Q: What surface of the target, an acyl dehydratase from Actinomycetes, does this minibinder cover?

Target sequence: MSTLDEVYQRVRAQVGTSRHDDLGRVSARDFQRFAVAAGETDPVYFDDASARAAGLPGAVAPPLFPTSVLGWDAGPPQDALRPDGTTDDEMAGLPLAGLRMMGAGQDIDFHAPVRDGTHIVRETSIEDVALKEGRSGPFLVVTLLRAYRDASGAPLATSRENLIARPEAEL

Starting binder: MNYLEAFKDEVEAYLRENYPKYRIDVEAYLDGDSLTIIVYLRSEDDEDPEEVISRILRDVKAEADAFISKTPVKSLTIDIEVE

This is the structural model for those sequences.
């Protein structure tokens, strides 16, 4: 049985380590489906001519597309649920086993729009971990840094995600 | 036109309607190209708010997408503060 303090020490030892994930090539169809689902109506997401009239090289993804579709955002541990690994894949190789993880906050920097055919690579690292006291006992706040870049290395978006981590409940 | 104030009011109303067990206040700030949204969450009762925090964060991010589409920004911060 690992105490939360032991988990904290293991995670702290891994601060600054990173992994890379190849997220593949994005098509306009992909980000347009996201835009429709999000209720977006701006023609720059759907029509090349309208996007070019607005000074863009063609239709672009909504700014939140990379951090909402291609990676973990604050919702998925409960929603995505899944023992199917959508969150577990993103956390693979991180020393977070035995913890229940929940998103608690996010900072996102937007560097460049995603366009049709963009190939995205994501780098994920643990930026920080803090041990906190809460009403239901101690917990960890883990800050993940995710950098999204295209195949040439040009930055697309950067997110810092704060995740609350608690021991799995004794059920 | 004050899109930021209307956005804040819409998010606050949405969250209050969908999470009636909590007292919720929203602040939104636009400083240059940086948008910050802070949700203040007070539990009315003995419920563990941590599960709700994740849902609220997702809801706020989805609402922020619409605002950012009309008012492009270089950064977005969303914080959930439990009081």
């Amino acid at each position: 049985m690992s105490t939360l303090d032991e988990v904290y020490q293991r995670v702290r030892a891994q601060v600054g380590t990173s992994r890379h994930d190849d997220l593949g090539r994005v098509s306009a169809r992909d980000f347009q489906r996201f835009a429709v689902a999000a209720g977006e109506t701006d023609p720059v997401y759907f029509d090349d001519a309208s996007a070019r009239a607005a000074g863009l090289p063609g239709a672009v993804a909504p700014p939140l597309f990379p951090t909402s579709v291609l990676g973990w955002d604050a919702g998925p541990p409960q929603d995505a649920l899944r023992p199917d690994g959508t969150t577990d894949d993103e956390m693979a190789g991180l020393p977070l086993a035995g913890l229940r993880m929940m998103g608690a906050g996010q900072d996102i920097d937007f560097h460049a729009p995603v366009r049709d055919g963009t190939h995205i690579v994501r780098e994920t690292s643990i930026e920080d971990v803090a041990l906190k006291e809460g009403r239901s006992g101690p917990f960890l706040v883990v800050t993940l840094l995710r950098a999204y870049r295209d195949a040439s290395g040009a930055p697309l978006a950067t997110s810092r995600e704060n995740l609350i981590a608690r021991p799995e409940a004794e059920l | 036109m004050n899109y930021l104030e209307a956005f804040k009011d819409e998010v606050e109303a949405y969250l209050r309607e969908n999470y009636p067990k909590y007292r919720i206040d929203v602040e939104a700030y636009l400083d240059g190209d940086s948008l910050t949204i802070i949700v203040y969450l007070r539990s009315e009762d003995d419920e563990d708010p941590e599960e709700v925090i994740s849902r609220i964060l997702r809801d706020v991010k989805a609402e922020a997408d619409a605002f950012i589409s009309k008012t492009p920004v270089k950064s977005l911060t969303i914080d959930i503060e439990v009081e």

A: It covers the target's strand from Met102 to Phe110 and the neighbouring surface around Glu40, Pro63 and Leu64. The binder's third strand pairs with that strand, and its second helix lies alongside. All structures and outcomes here are computed, not measured. Each variant mutates the best binder so far, called the reference.

Q: What happens with lysine in place of Ile68 and tyrosine in place of Lys74?

A: The predicted loss is large. The binder's Ile68 rests against the target's Pro63 and Phe110, while Lys74 bonds to Phe110 through its backbone. The variant has no reliable placement, perhaps because charge suits that nonpolar patch poorly.

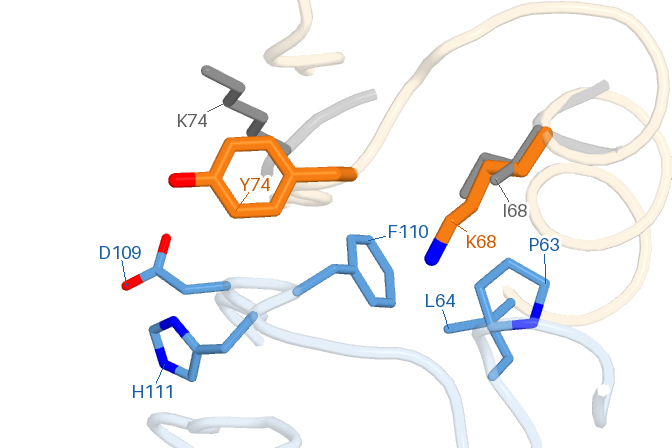
Lys68 and Tyr74, overlaid on the reference pose near the target's Pro63 and Phe110, with old side chains gray, new ones orange and target residues blue. Each close-up shows one of several predicted models, with close polar atoms joined by dashes; the discussion ignores those that don't recur across predictions.

Q: And histidine in place of Leu57, with phenylalanine in place of Arg58?

A: Predicted binding is essentially unchanged. Leu57 covers the target's Gly103, Ala104 and Gly105; histidine shifts to Gly105 and Gln106. Position 58 hardly engages the target either way, and the reference stands.

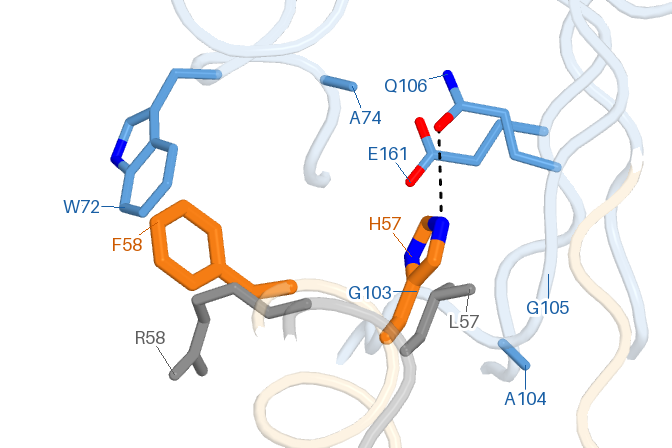
His57 and Phe58 near the target's Gly105 and Gln106.

Q: What about tyrosine in place of Leu57 and leucine in place of Lys74?

A: This variant is predicted to bind more weakly. Tyrosine keeps Leu57's partners and adds a hydrogen bond to the target's Gln106, while Leu74 retains the backbone bond. These contacts don't explain the loss.

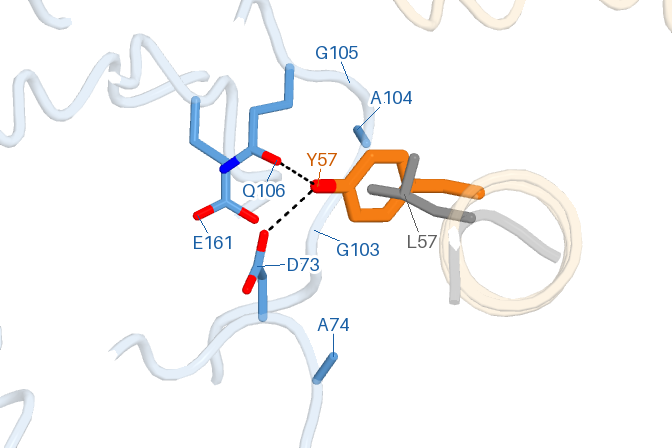
Tyr57 beside the target's Gly103 to Gln106.

Q: How does arginine in place of Asp65 fare?

A: There is no clear predicted change. The binder's Asp65 sits near the target's like-charged Glu40. Arginine removes that pairing and touches Phe34, Ala38 and Leu64, but forms no salt bridge with Glu40. Aspartate stays.

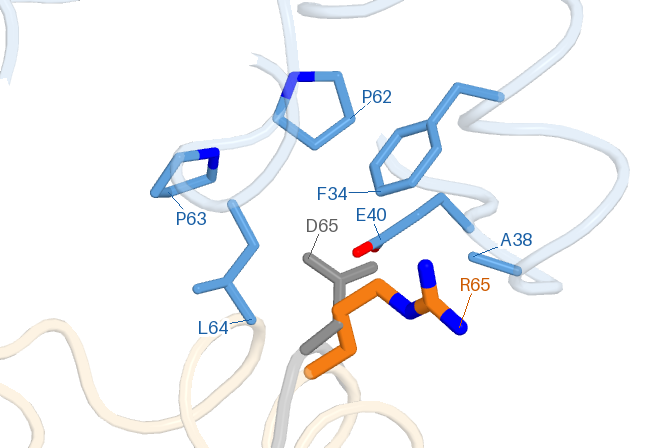
Arg65 among the target's Phe34, Ala38, Glu40 and Leu64.

Q: Glutamate in place of Asp45, together with lysine in place of Leu76?

A: Predicted binding is sharply reduced, and no dependable pose emerges. Asp45 only grazes the target's Arg135, but Leu76 pairs with the target's Ile108 backbone and leans on Phe110. Charge beside that ring is the likelier cause.

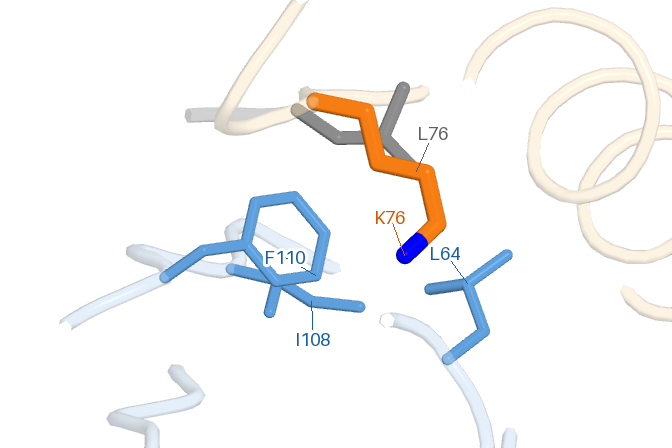
Lys76, overlaid on the reference pose, near the target's Leu64, Ile108 and Phe110.

Q: What follows from valine in place of Glu50 and glutamate in place of Lys74?

A: Predicted binding holds about level. Valine still touches the target's Met102 and Ile164 but gives up Glu50's salt bridge with Arg166, and the binder's Ser54 loses its bond to Gly103. Glu74 keeps the backbone bond. The salt bridge seems dispensable in this pair, which is not kept.

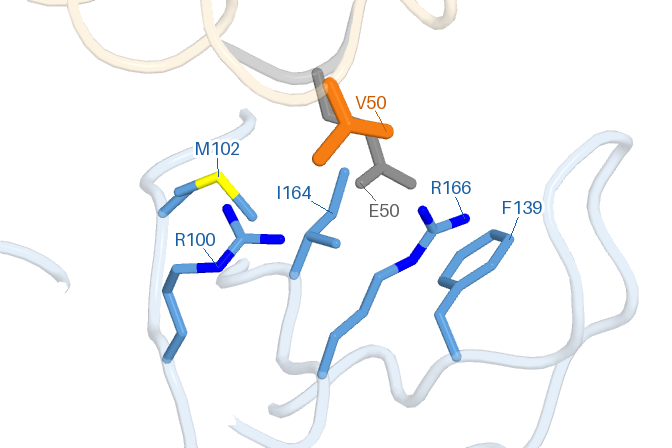
Val50 near the target's Met102, Ile164 and Arg166.

Q: And histidine in place of Ser69?

A: The predicted result is a tie, so serine stays. Histidine trades a hydrogen bond with the target's Glu40 for one with Asp42 and still touches Tyr45, apparently an even exchange.

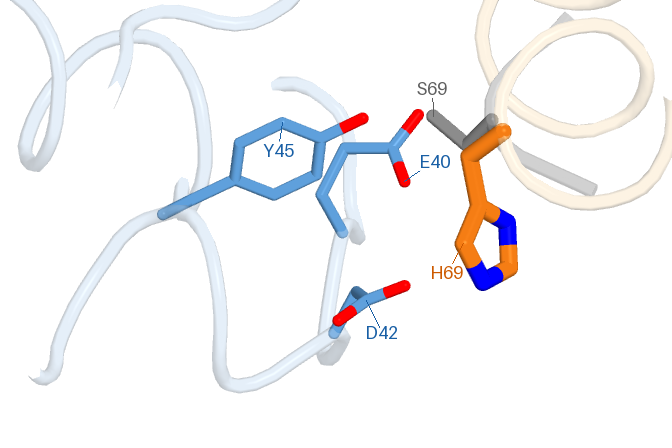
His69 near the target's Glu40, Asp42 and Tyr45.

Q: What of isoleucine in place of Lys74 and arginine in place of Val82?

A: The pair gives a predicted loss. Ile74 preserves the backbone bond, but where Val82 has no lasting contact, arginine approaches the target's Arg166. Repulsion may contribute, and the binder's Glu50, Ser54 and Leu57 each lose a contact.

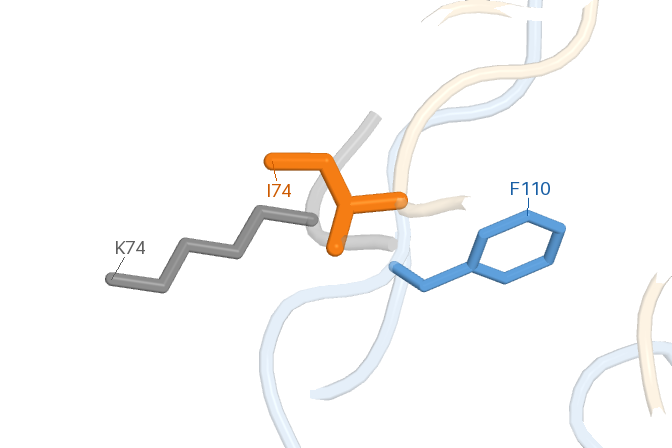
Ile74 beside the target's Phe110.

Q: Methionine in place of Leu76, with leucine in place of Ile80?

A: Predicted binding barely moves. Methionine keeps leucine's contacts with the target's Ile108 and Phe110 and reaches Leu64, suggesting that another nonpolar side chain fits. Position 80 loses its faint touch on Ala104. Neither mutation is retained.

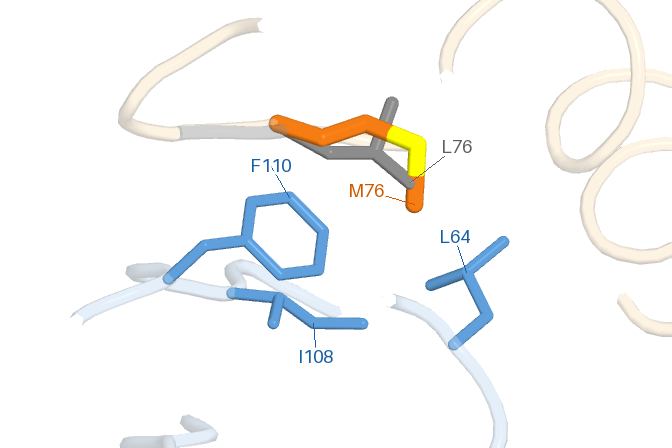
Met76 among the target's Leu64, Ile108 and Phe110.

Q: How about glutamate in place of Arg58 and glycine in place of Lys61?

A: The variant is predicted to bind far more weakly. Lys61 hydrogen-bonds to the target's Thr67 and Gln106 and lies against Leu64 and Asp73; glycine merely brushes Leu64 and may also destabilize the helix. Position 58 is peripheral, so losing the lysine probably matters more.

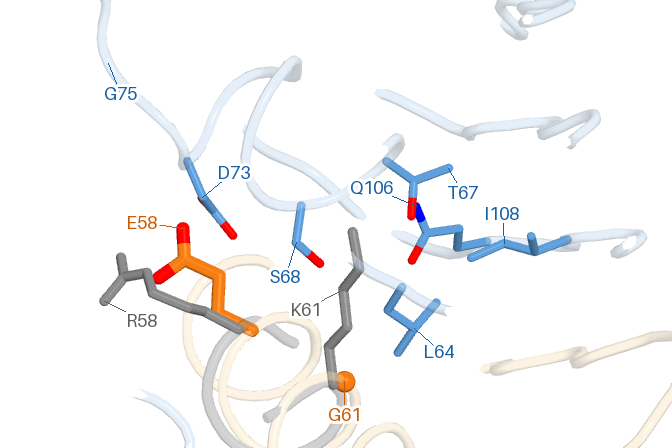
Gly61 and Glu58 near the target's Leu64, Thr67, Asp73 and Gln106.

Q: And phenylalanine in place of Leu57, with histidine in place of Lys61?

A: Predicted binding is reduced. Phenylalanine leaves the target's Gly103 and gains Trp72 and Gln106. Histidine keeps a bond to Gln106 but loses those to Thr67, possibly for lack of reach. Either mutation could be responsible.

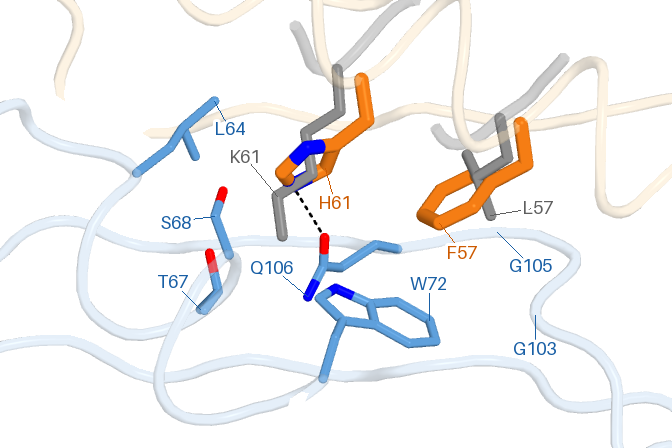
Phe57 and His61 near the target's Thr67, Trp72 and Gln106.

Q: What about lysine in place of Ile68 and tyrosine in place of Thr77?

A: A large predicted loss results, with no trustworthy pose. In the reference, Thr77 hydrogen-bonds to the target's Asp107 and Ile68 covers Pro63 and Phe110. Both variants with Lys68 fare this way, which implicates it, though it never appears alone.

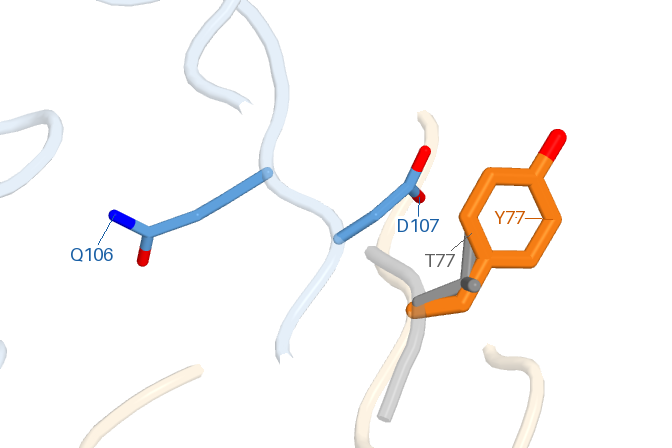
Tyr77, overlaid on the reference pose, beside the target's Gln106 and Asp107.

Q: Glutamate in place of Arg58, plus lysine in place of Ser75?

A: Predicted binding is much the same, and the reference remains. Ser75 rests on the target's Asp109, which lysine only skims. Glu58 makes no lasting contact, and its tolerance here points to Gly61 in the earlier loss.

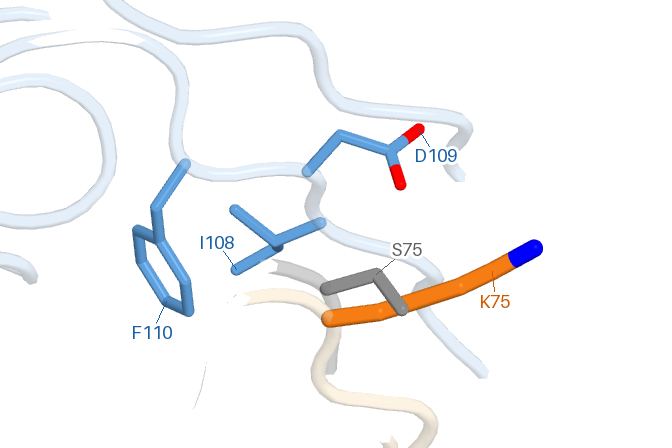
Lys75 near the target's Ile108, Asp109 and Phe110.

Q: What does glutamine in place of Asp65 do?

A: It brings a predicted gain and becomes the reference. Where aspartate faces the target's Glu40 with like charge, glutamine hydrogen-bonds to it and to the Leu64 backbone, and touches Pro62. Since arginine also removes the negative charge without a gain, these bonds probably make the difference.

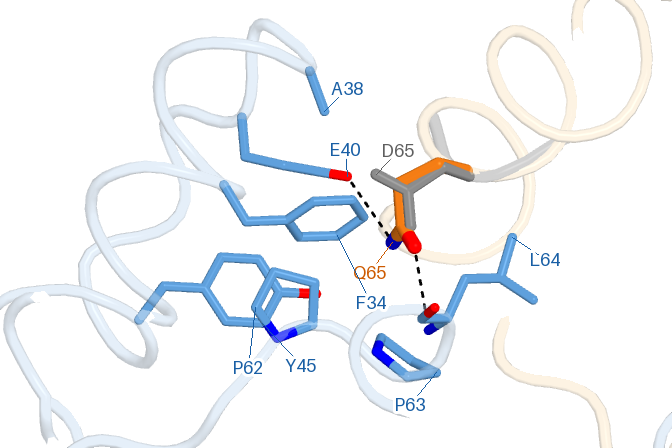
Gln65 among the target's Glu40, Pro62 and Leu64.

Q: And lysine in place of Ser69?

A: This variant is predicted to bind more weakly, so serine stays. Ser69 now hydrogen-bonds to the target's Glu40 and Tyr45, whereas lysine just lies against Asp42 and Tyr45. Opposite charge nearby apparently cannot replace those bonds.

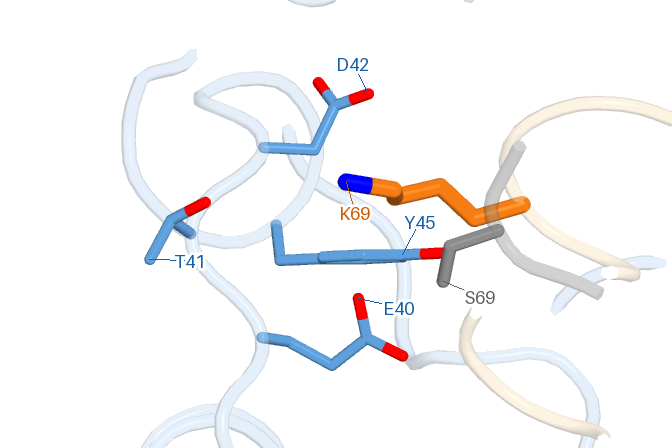
Lys69 near the target's Glu40, Asp42 and Tyr45.

Q: What about aspartate in place of Glu50 and aspartate in place of Ser54?

A: Predicted binding is improved, and both are kept. Asp50 preserves the salt bridge with the target's Arg166, and both aspartates pick up Met102. Asp54 retains serine's backbone bond to Gly103 and adds a second through its side chain. The binder's Asp48 also settles against Arg166. Shorter Asp50 may allow a closer fit, but neither mutation earns credit alone.

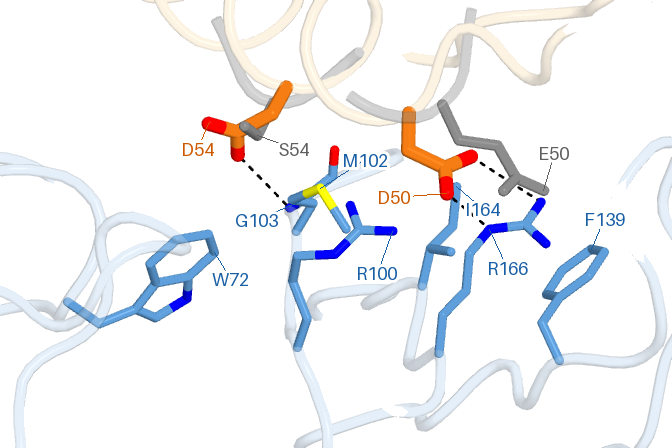
Asp50 and Asp54 near the target's Met102, Gly103 and Arg166.

Q: Which design comes out best?

A: The one with Asp50, Asp54 and Gln65, predicted to bind far more tightly than the start, with a confidently modelled interface.

Final binder: MNYLEAFKDEVEAYLRENYPKYRIDVEAYLDGDSLTIIVYLRSEDDEDPDEVIDRILRDVKAEAQAFISKTPVKSLTIDIEVE

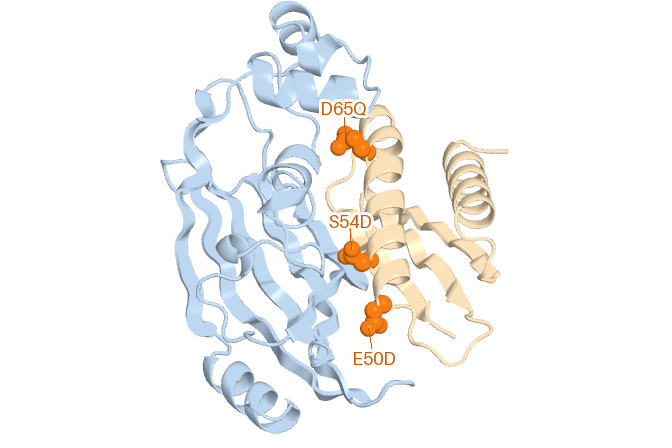
The final complex, with the target pale blue, the binder pale orange and the changed side chains as orange spheres.

Q: What does this target want from a binder?

A: The predictions favor backbone pairing from binder positions 74, 76 and 78 to the target's strand, with nonpolar side chains at 68 and 76 against its Phe110. Along the binder's helix, they favor leucine at 57, lysine at 61 reaching the target's Thr67 and Gln106, and neutral hydrogen-bonding side chains, Gln65 and Ser69, beside its Glu40. The binder's Asp48 and Asp50 meet the target's Arg166, while Asp54 bonds to Gly103.

They disfavor lysine at binder position 69 and, judging only from paired mutations, lysine at 68 or 76, replacing Lys61, and added positive charge near the target's Arg166. Extra contacts alone do not ensure a predicted gain.